User: The target is small ribosomal subunit protein bS16, from bacteria.

Target sequence: MAVKIRMRRMGSKKRPFYRIVVADSRSPRDGRFIQEIGYYNPLRSEQIKIDAEAALDWLSKGAQPSDTVRNLMQKQGIMKQFHEAKLAKKAK

Starting binder: DPILDRLRRKSDRTLSRAEAAVRELQANNTPENVELAYDAIDAKVSVEIELLSAITYAKSSPEEYEQLISSMKSSMAYLFSVVDEYEAQQ

Folding the sequences together gives this model.
């Protein structure tokens, strides 16, 4: 099963505020999703939140972030945490 | 920096496409044209996130990047405000 982490416009309003969601790769971009893990405001880039614990969990399960979400995760340090968590798990 | 050049060109293209979609909405205010305008703006947002990430990595000219970032945010605010205004008139 292919699971992606991608951007979704917020609710029923099409304003500059995006949800970061985990969804089946076959789901429409603005359709059903499994879990919301964060948000991003493109007009106020400091308004960004990604639930690091949830992101790391889904990444460890093989979820594929879109290039856009991967860039946000990298900016938030989550990709570094993911690599460090893999190394620590491997060392055990 | 070839990565920055590529992303800047991509940003220009998505900006042009978003501007064209907004002009079509202004000429013909329908729910379909609102959705097309938002879709074009979504593409612009995605490219700008990639560009902002690449700018952070490069750090070759802080003053130049501040002006680019400000221009991108001003364009974004304008595009969203026009679409919101025309959608509200439906």
């Amino acid at each position: 099963m292919a699971v992606k982490i991608r951007m979704r416009r917020m609710g029923s309003k099409k304003r500059p505020f995006y949800r970061i969601v985990v969804a089946d790769s076959r789901s429409p971009r603005d359709g059903r999703f499994i879990q919301e893990i964060g948000y991003y405001n493109p007009l106020r880039s400091e308004q960004i939140k990604i639930d690091a614990e949830a992101a790391l969990d889904w990444l460890s399960k093989g979820a594929q972030p879109s290039d856009t979400v991967r860039n946000l995760m990298q900016k938030q340090g989550i990709m570094k945490q993911f690599h460090e968590a893999k190394l620590a798990k491997k060392a055990k | 920096d070839p990565i920055l050049d590529r992303l800047r060109r991509k940003s220009d293209r998505t900006l042009s496409r978003a501007e064209a979609a907004v002009r079509e909405l202004q000429a013909n205010n329908t729910p379909e044209n609102v959705e097309l305008a938002y879709d074009a703006i979504d593409a612009k947002v995605s490219v700008e996130i990639e560009l902002l990430s690449a700018i952070t990595y490069a750090k070759s000219s802080p003053e130049e990047y501040e002006q680019l970032i400000s221009s991108m945010k001003s364009s974004m605010a304008y595009l969203f405000s026009v679409v919101d205004e025309y959608e509200a008139q439906q």

Reply: Every structure and binding outcome discussed here is a computational prediction, not a measurement.

User: What does Asp42Ser do in the binder's second helix?

Reply: It is a predicted loss. Asp42 forms salt bridges with target Arg9 and Arg29 and a hydrogen bond with Tyr18. With serine, the binder cannot be placed reliably, plausibly because those arginines need a negative partner.

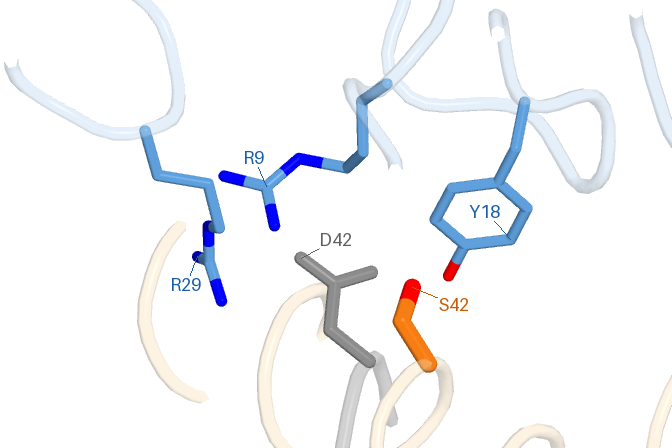
Asp42Ser overlaid on the earlier pose, with the old side chain gray, the new one orange, and target Arg9, Tyr18 and Arg29 blue. Here and below, any dashes link polar atoms that lie close in one sampled model; some don't hold up in repeat predictions, and the text doesn't count them.

User: And Lys73Met, in the third helix?

Reply: This design is predicted to bind worse. Lys73 only grazes target Pro42, Leu43 and Ser45, yet methionine leaves the binding mode uncertain. Lysine's charged tip may matter beside this loop.

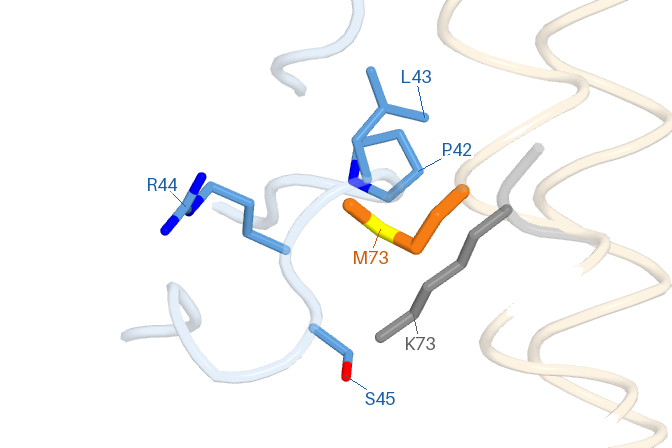
Lys73Met overlaid on the earlier pose, beside target Pro42 through Ser45.

User: How does Asp42Leu fare?

Reply: It gives a predicted loss, with no dependable complex. Leucine resembles aspartate in shape but cannot form its salt bridges or hydrogen bond, suggesting that filling the space is insufficient.

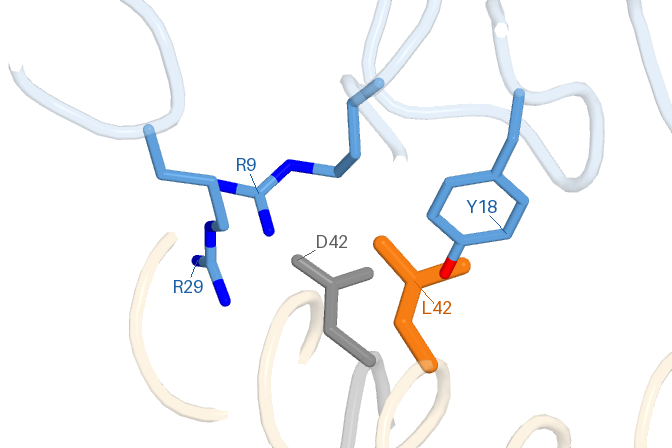
Asp42Leu overlaid on the earlier pose, with target Arg9, Tyr18 and Arg29.

User: What about Tyr38Trp, in the second helix?

Reply: Binding is predicted to be worse. Tyr38 rests against target Arg9, whereas the tryptophan design has no well-defined placement. That contact alone does not explain why.

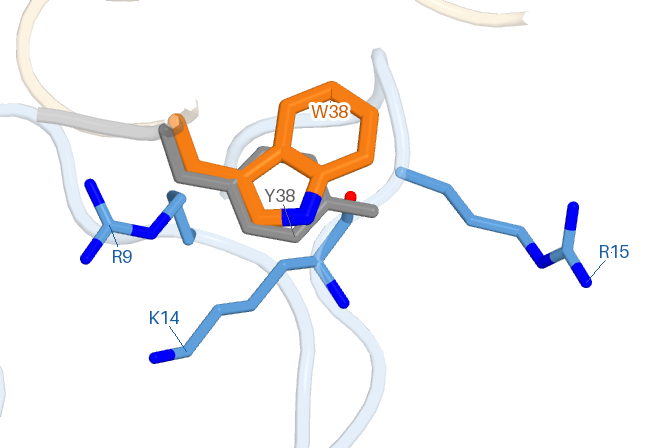
Tyr38Trp overlaid on the earlier pose, near target Arg9, Lys14 and Arg15.

User: And Ala77Leu, in the third helix?

Reply: Another predicted loss. Alanine's methyl group sits against target Leu43, and with leucine the docking becomes uncertain. There may be too little room for a larger side chain.

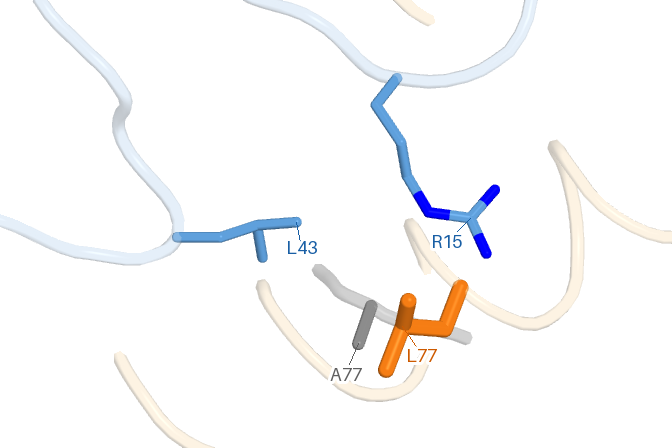
Ala77Leu with target Arg15 and Leu43.

User: What if Ile41Val and Glu50His, in the second helix, accompany Ala77Tyr?

Reply: The combination is predicted to bind worse and lacks a reliable placement. Originally, binder Ile41 and Glu50 just brush target Tyr18 and Asn71, respectively. Tyrosine could crowd target Leu43, but no substitution can be blamed individually.

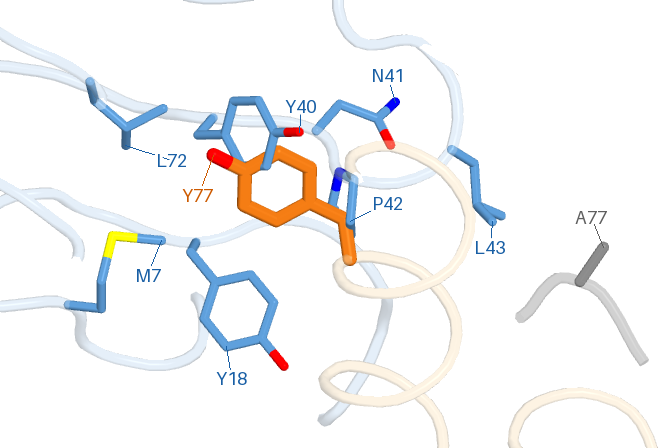
Ala77Tyr overlaid on the earlier pose, with target residues including Tyr40, Pro42 and Leu43.

User: How about Gln67Glu, Met76Leu and Asp84Glu, all in the third helix?

Reply: Together they bring a predicted gain and become the incumbent, the design that further substitutions build on. Binder position 67 has no lasting target contact either way. Leu76 keeps methionine's contact with target Leu43 and adds Pro42. Glu84 gives up aspartate's salt bridge to target Arg15 and merely skims Lys14 and Pro16, while binder Lys73 gains a hydrogen bond to target Ser45. A closer fit around that loop may explain the result, but credit belongs to the set.

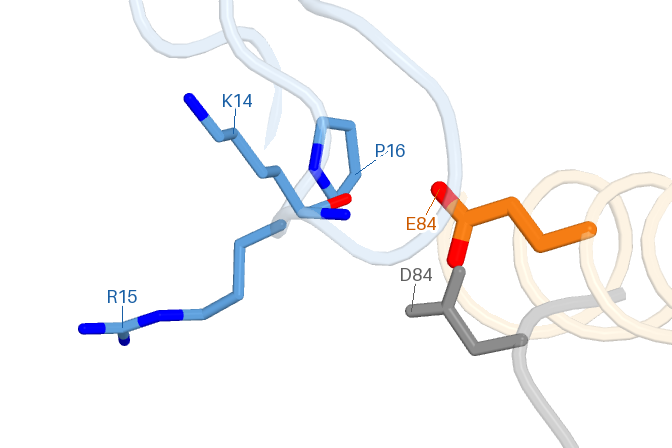
Asp84Glu with target Lys14, Arg15 and Pro16.

User: What happens with Ser46Thr, in the second helix?

Reply: A large predicted loss follows. Ser46 nestles against target Thr68 and hydrogen-bonds to it. Threonine retains a hydroxyl, yet no trustworthy complex emerges, suggesting that its extra methyl does not fit against this target helix.

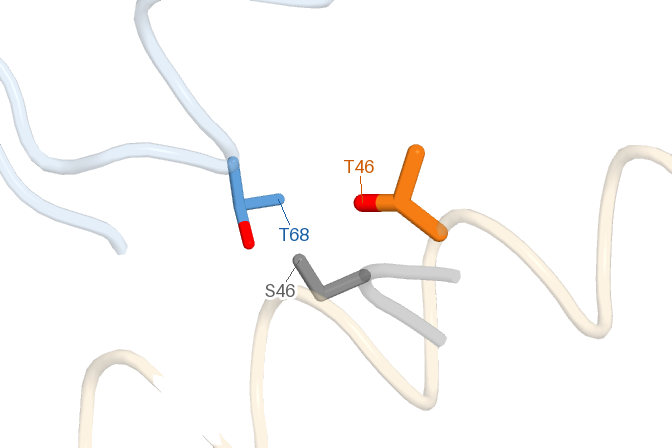
Ser46Thr beside target Thr68.

User: And Ile49Thr, Glu50Gly and Thr56Ile, along the same binder helix?

Reply: This design is predicted to bind worse. Ile49 lies against target Tyr40, Thr68 and Leu72, whereas threonine keeps only Thr68. Binder positions 50 and 56 lose faint contacts with target Asn71 and Lys75, and binder Lys73 loses a hydrogen bond to target Pro42's backbone. Reduced hydrophobic contact and glycine's poor helix propensity could both contribute.

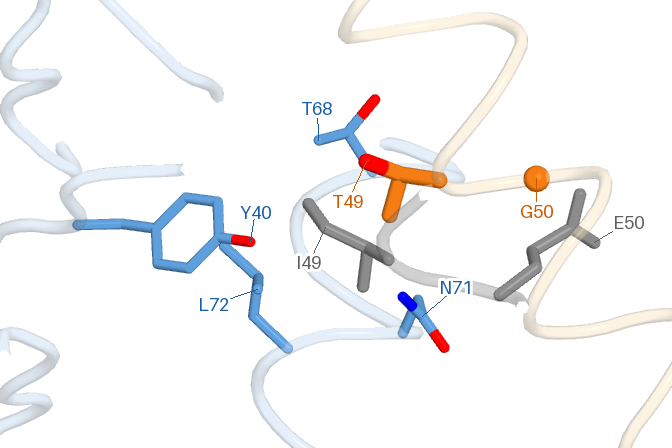
Ile49Thr and Glu50Gly with target Tyr40, Thr68, Asn71 and Leu72.

User: What does Ala77Glu do?

Reply: It is predicted to bind far worse, with no settled binding mode. A longer, charged side chain replaces the methyl touching target Leu43. Since leucine also fares poorly, size is probably a problem, compounded here by charge beside a hydrophobic residue.

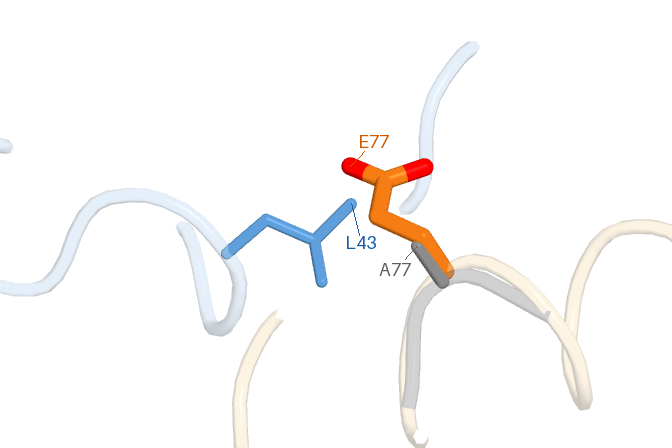
Ala77Glu overlaid on the earlier pose, beside target Leu43.

User: How does Ile49Val compare?

Reply: Predicted binding is essentially unchanged, and Ile49 stays. Valine is smaller but still branched and hydrophobic, and it preserves the contacts with target Tyr40, Thr68 and Leu72.

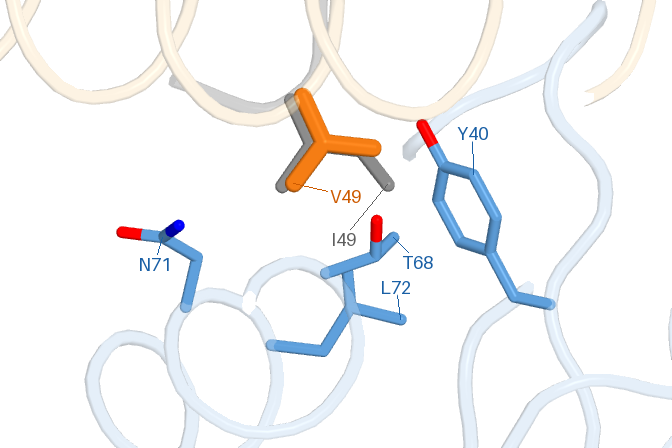
Ile49Val with target Tyr40, Thr68, Asn71 and Leu72.

User: What about Tyr38Trp on the current incumbent?

Reply: This time the prediction is about level, and the substitution is not kept. Either ring leans on target Arg9. The earlier loss therefore seems to depend on the surrounding sequence.

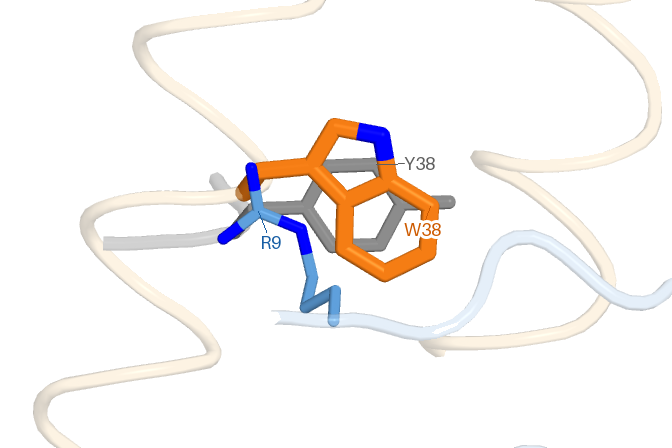
Tyr38Trp beside target Arg9.

User: And Tyr38Arg?

Reply: It is predicted to bind about as well, so tyrosine remains. Arginine lies along target Arg9 despite their like charges and also reaches Ser12, while binder Asp39 gains a salt bridge to target Arg9. An aromatic ring appears optional here.

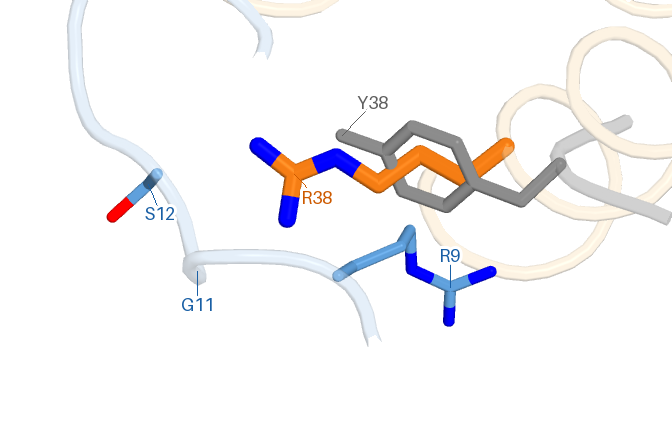
Tyr38Arg with target Arg9, Gly11 and Ser12.

User: What comes of Leu51Ile, in the second helix?

Reply: A predicted gain makes this the new incumbent. Neither side chain consistently touches the target, so the effect is presumably indirect, perhaps through helix packing. Binder Glu48 gains a hydrogen bond to target Tyr40 and contact with Pro42, and binder Leu52 settles against that same tyrosine. Meanwhile, binder Leu76 loses touch with target Pro42 and Leu43.

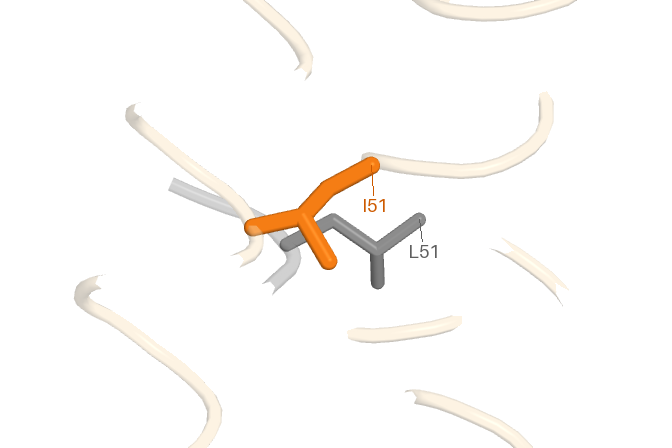
Leu51Ile, with no target residue close enough to draw.

User: How do Asp42Gln, Val45Tyr and Glu87Asn fare together?

Reply: They produce a large predicted loss and no credible placement. Glutamine removes the charge pairing with target Arg9, and tyrosine may overfill the spot where second-helix Val45 meets target Tyr18 and Pro42. Binder Glu87, in the third helix, has no stable contact to lose. The individual effects cannot be separated.

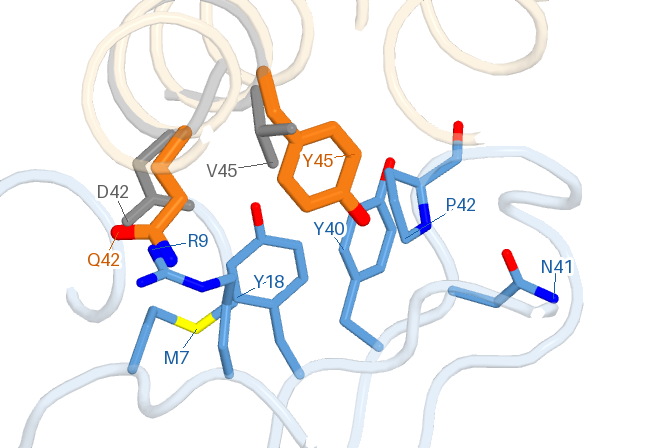
Val45Tyr and Asp42Gln overlaid on the earlier pose, with target residues including Arg9, Tyr18 and Pro42.

User: And Asp42Met, Glu48Tyr and Lys73Met?

Reply: This design is predicted to bind far worse, and its docking is unresolved. In the incumbent, Asp42 bonds to target Arg9 and Tyr18, Glu48 to target Tyr40, and Lys73 to target Ser45 and the Pro42 backbone. Removing these charged groups together probably dismantles that polar network.

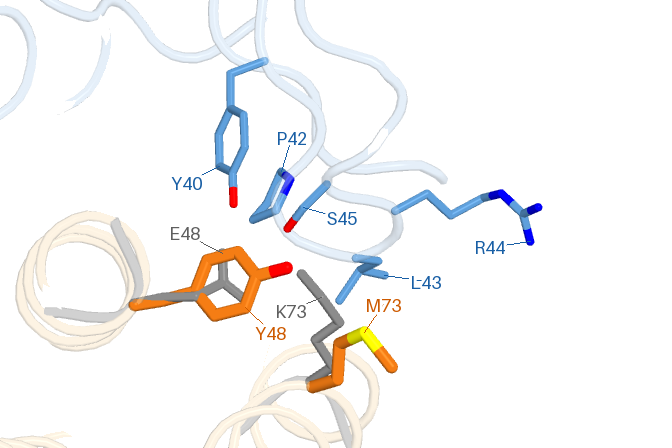
Glu48Tyr and Lys73Met overlaid on the earlier pose, with target Tyr40 and Pro42 through Ser45.

User: What does Gln89Glu do, at the end of the third helix?

Reply: It makes no appreciable predicted difference and is not carried forward. Neither residue holds a target contact, so the added charge has no evident partner.

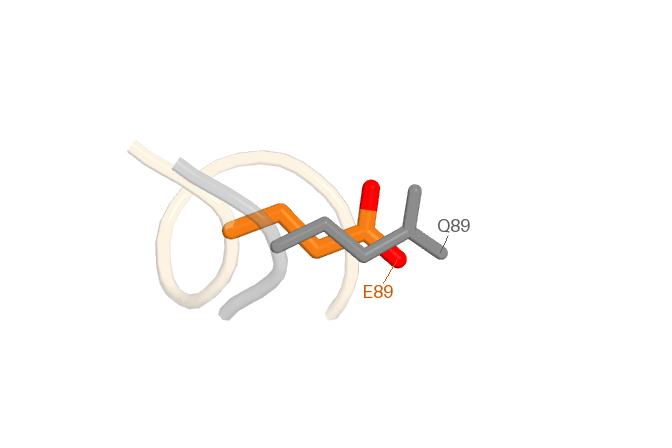
Gln89Glu, with no target residue near enough to show.

User: How about Glu50Asp?

Reply: The result is a predicted loss. Glutamate only brushes target Asn71, whereas the shorter aspartate hydrogen-bonds to it. Binder Asp39 gains a salt bridge to target Arg9 and binder Ile49 reaches target Met7, but binder Leu52 loses contact with target Lys75. These changes do not readily explain the outcome.

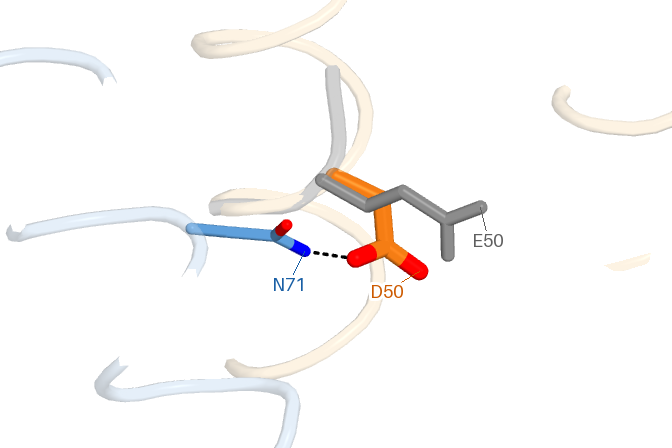
Glu50Asp beside target Asn71.

User: And Ser46Ala?

Reply: It is predicted to bind better and becomes the incumbent. Alanine stays against target Thr68 without serine's hydrogen bond. Binder Asp39 gains a salt bridge to target Arg9, while binder Tyr57 loses a hydrogen bond to target Gln74. Alongside the threonine result, this suggests that small size, and perhaps helix propensity, matters more than a hydroxyl.

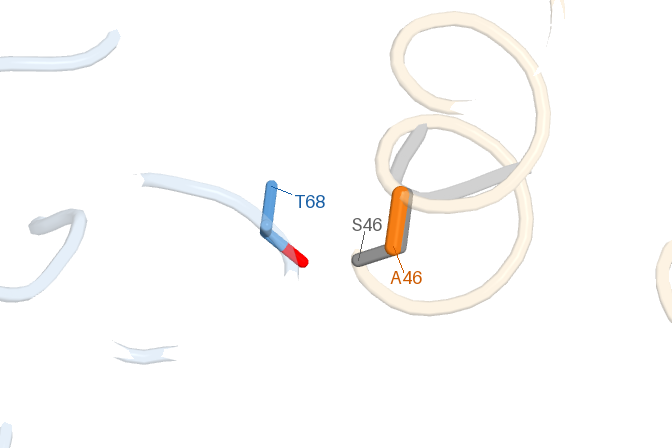
Ser46Ala beside target Thr68.

User: Which design is best overall?

Reply: The one carrying Ser46Ala, Leu51Ile, Gln67Glu, Met76Leu and Asp84Glu. It is predicted to bind far better than the start, with a confidently modelled interface.

Final binder: DPILDRLRRKSDRTLSRAEAAVRELQANNTPENVELAYDAIDAKVAVEIEILSAITYAKSSPEEYEELISSMKSSLAYLFSVVEEYEAQQ

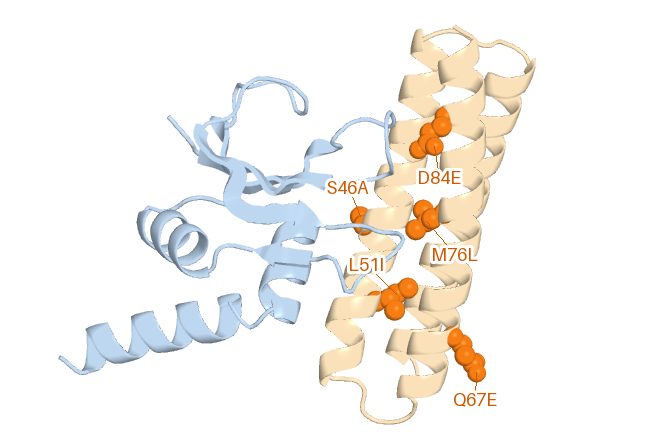
The final complex, with the target pale blue, the binder pale orange and the substituted side chains as orange spheres.

User: What does this target want from a binder?

Reply: The predictions favor acidic residues facing target Arg9 and Arg29, supplied by binder Asp39 and Asp42. Every design replacing Asp42 is a predicted loss. They also favor a hydrophobic center, with binder Val45 and Phe80 against target Tyr18 and Pro42, and binder Ile49 and Leu52 against target Tyr40. Valine serves about equally at binder position 49. Around this center, binder Glu48 hydrogen-bonds to target Tyr40, and binder Lys73 to the target loop at Pro42 and Ser45.

Alanine is favored at binder positions 46 and 77, opposite target Thr68 and Leu43, and isoleucine at binder position 51 appears to help indirectly. The predictions argue against bulk at 46 or 77, negative charge at 77, methionine at 73 and shortening Glu50, even when that adds a hydrogen bond.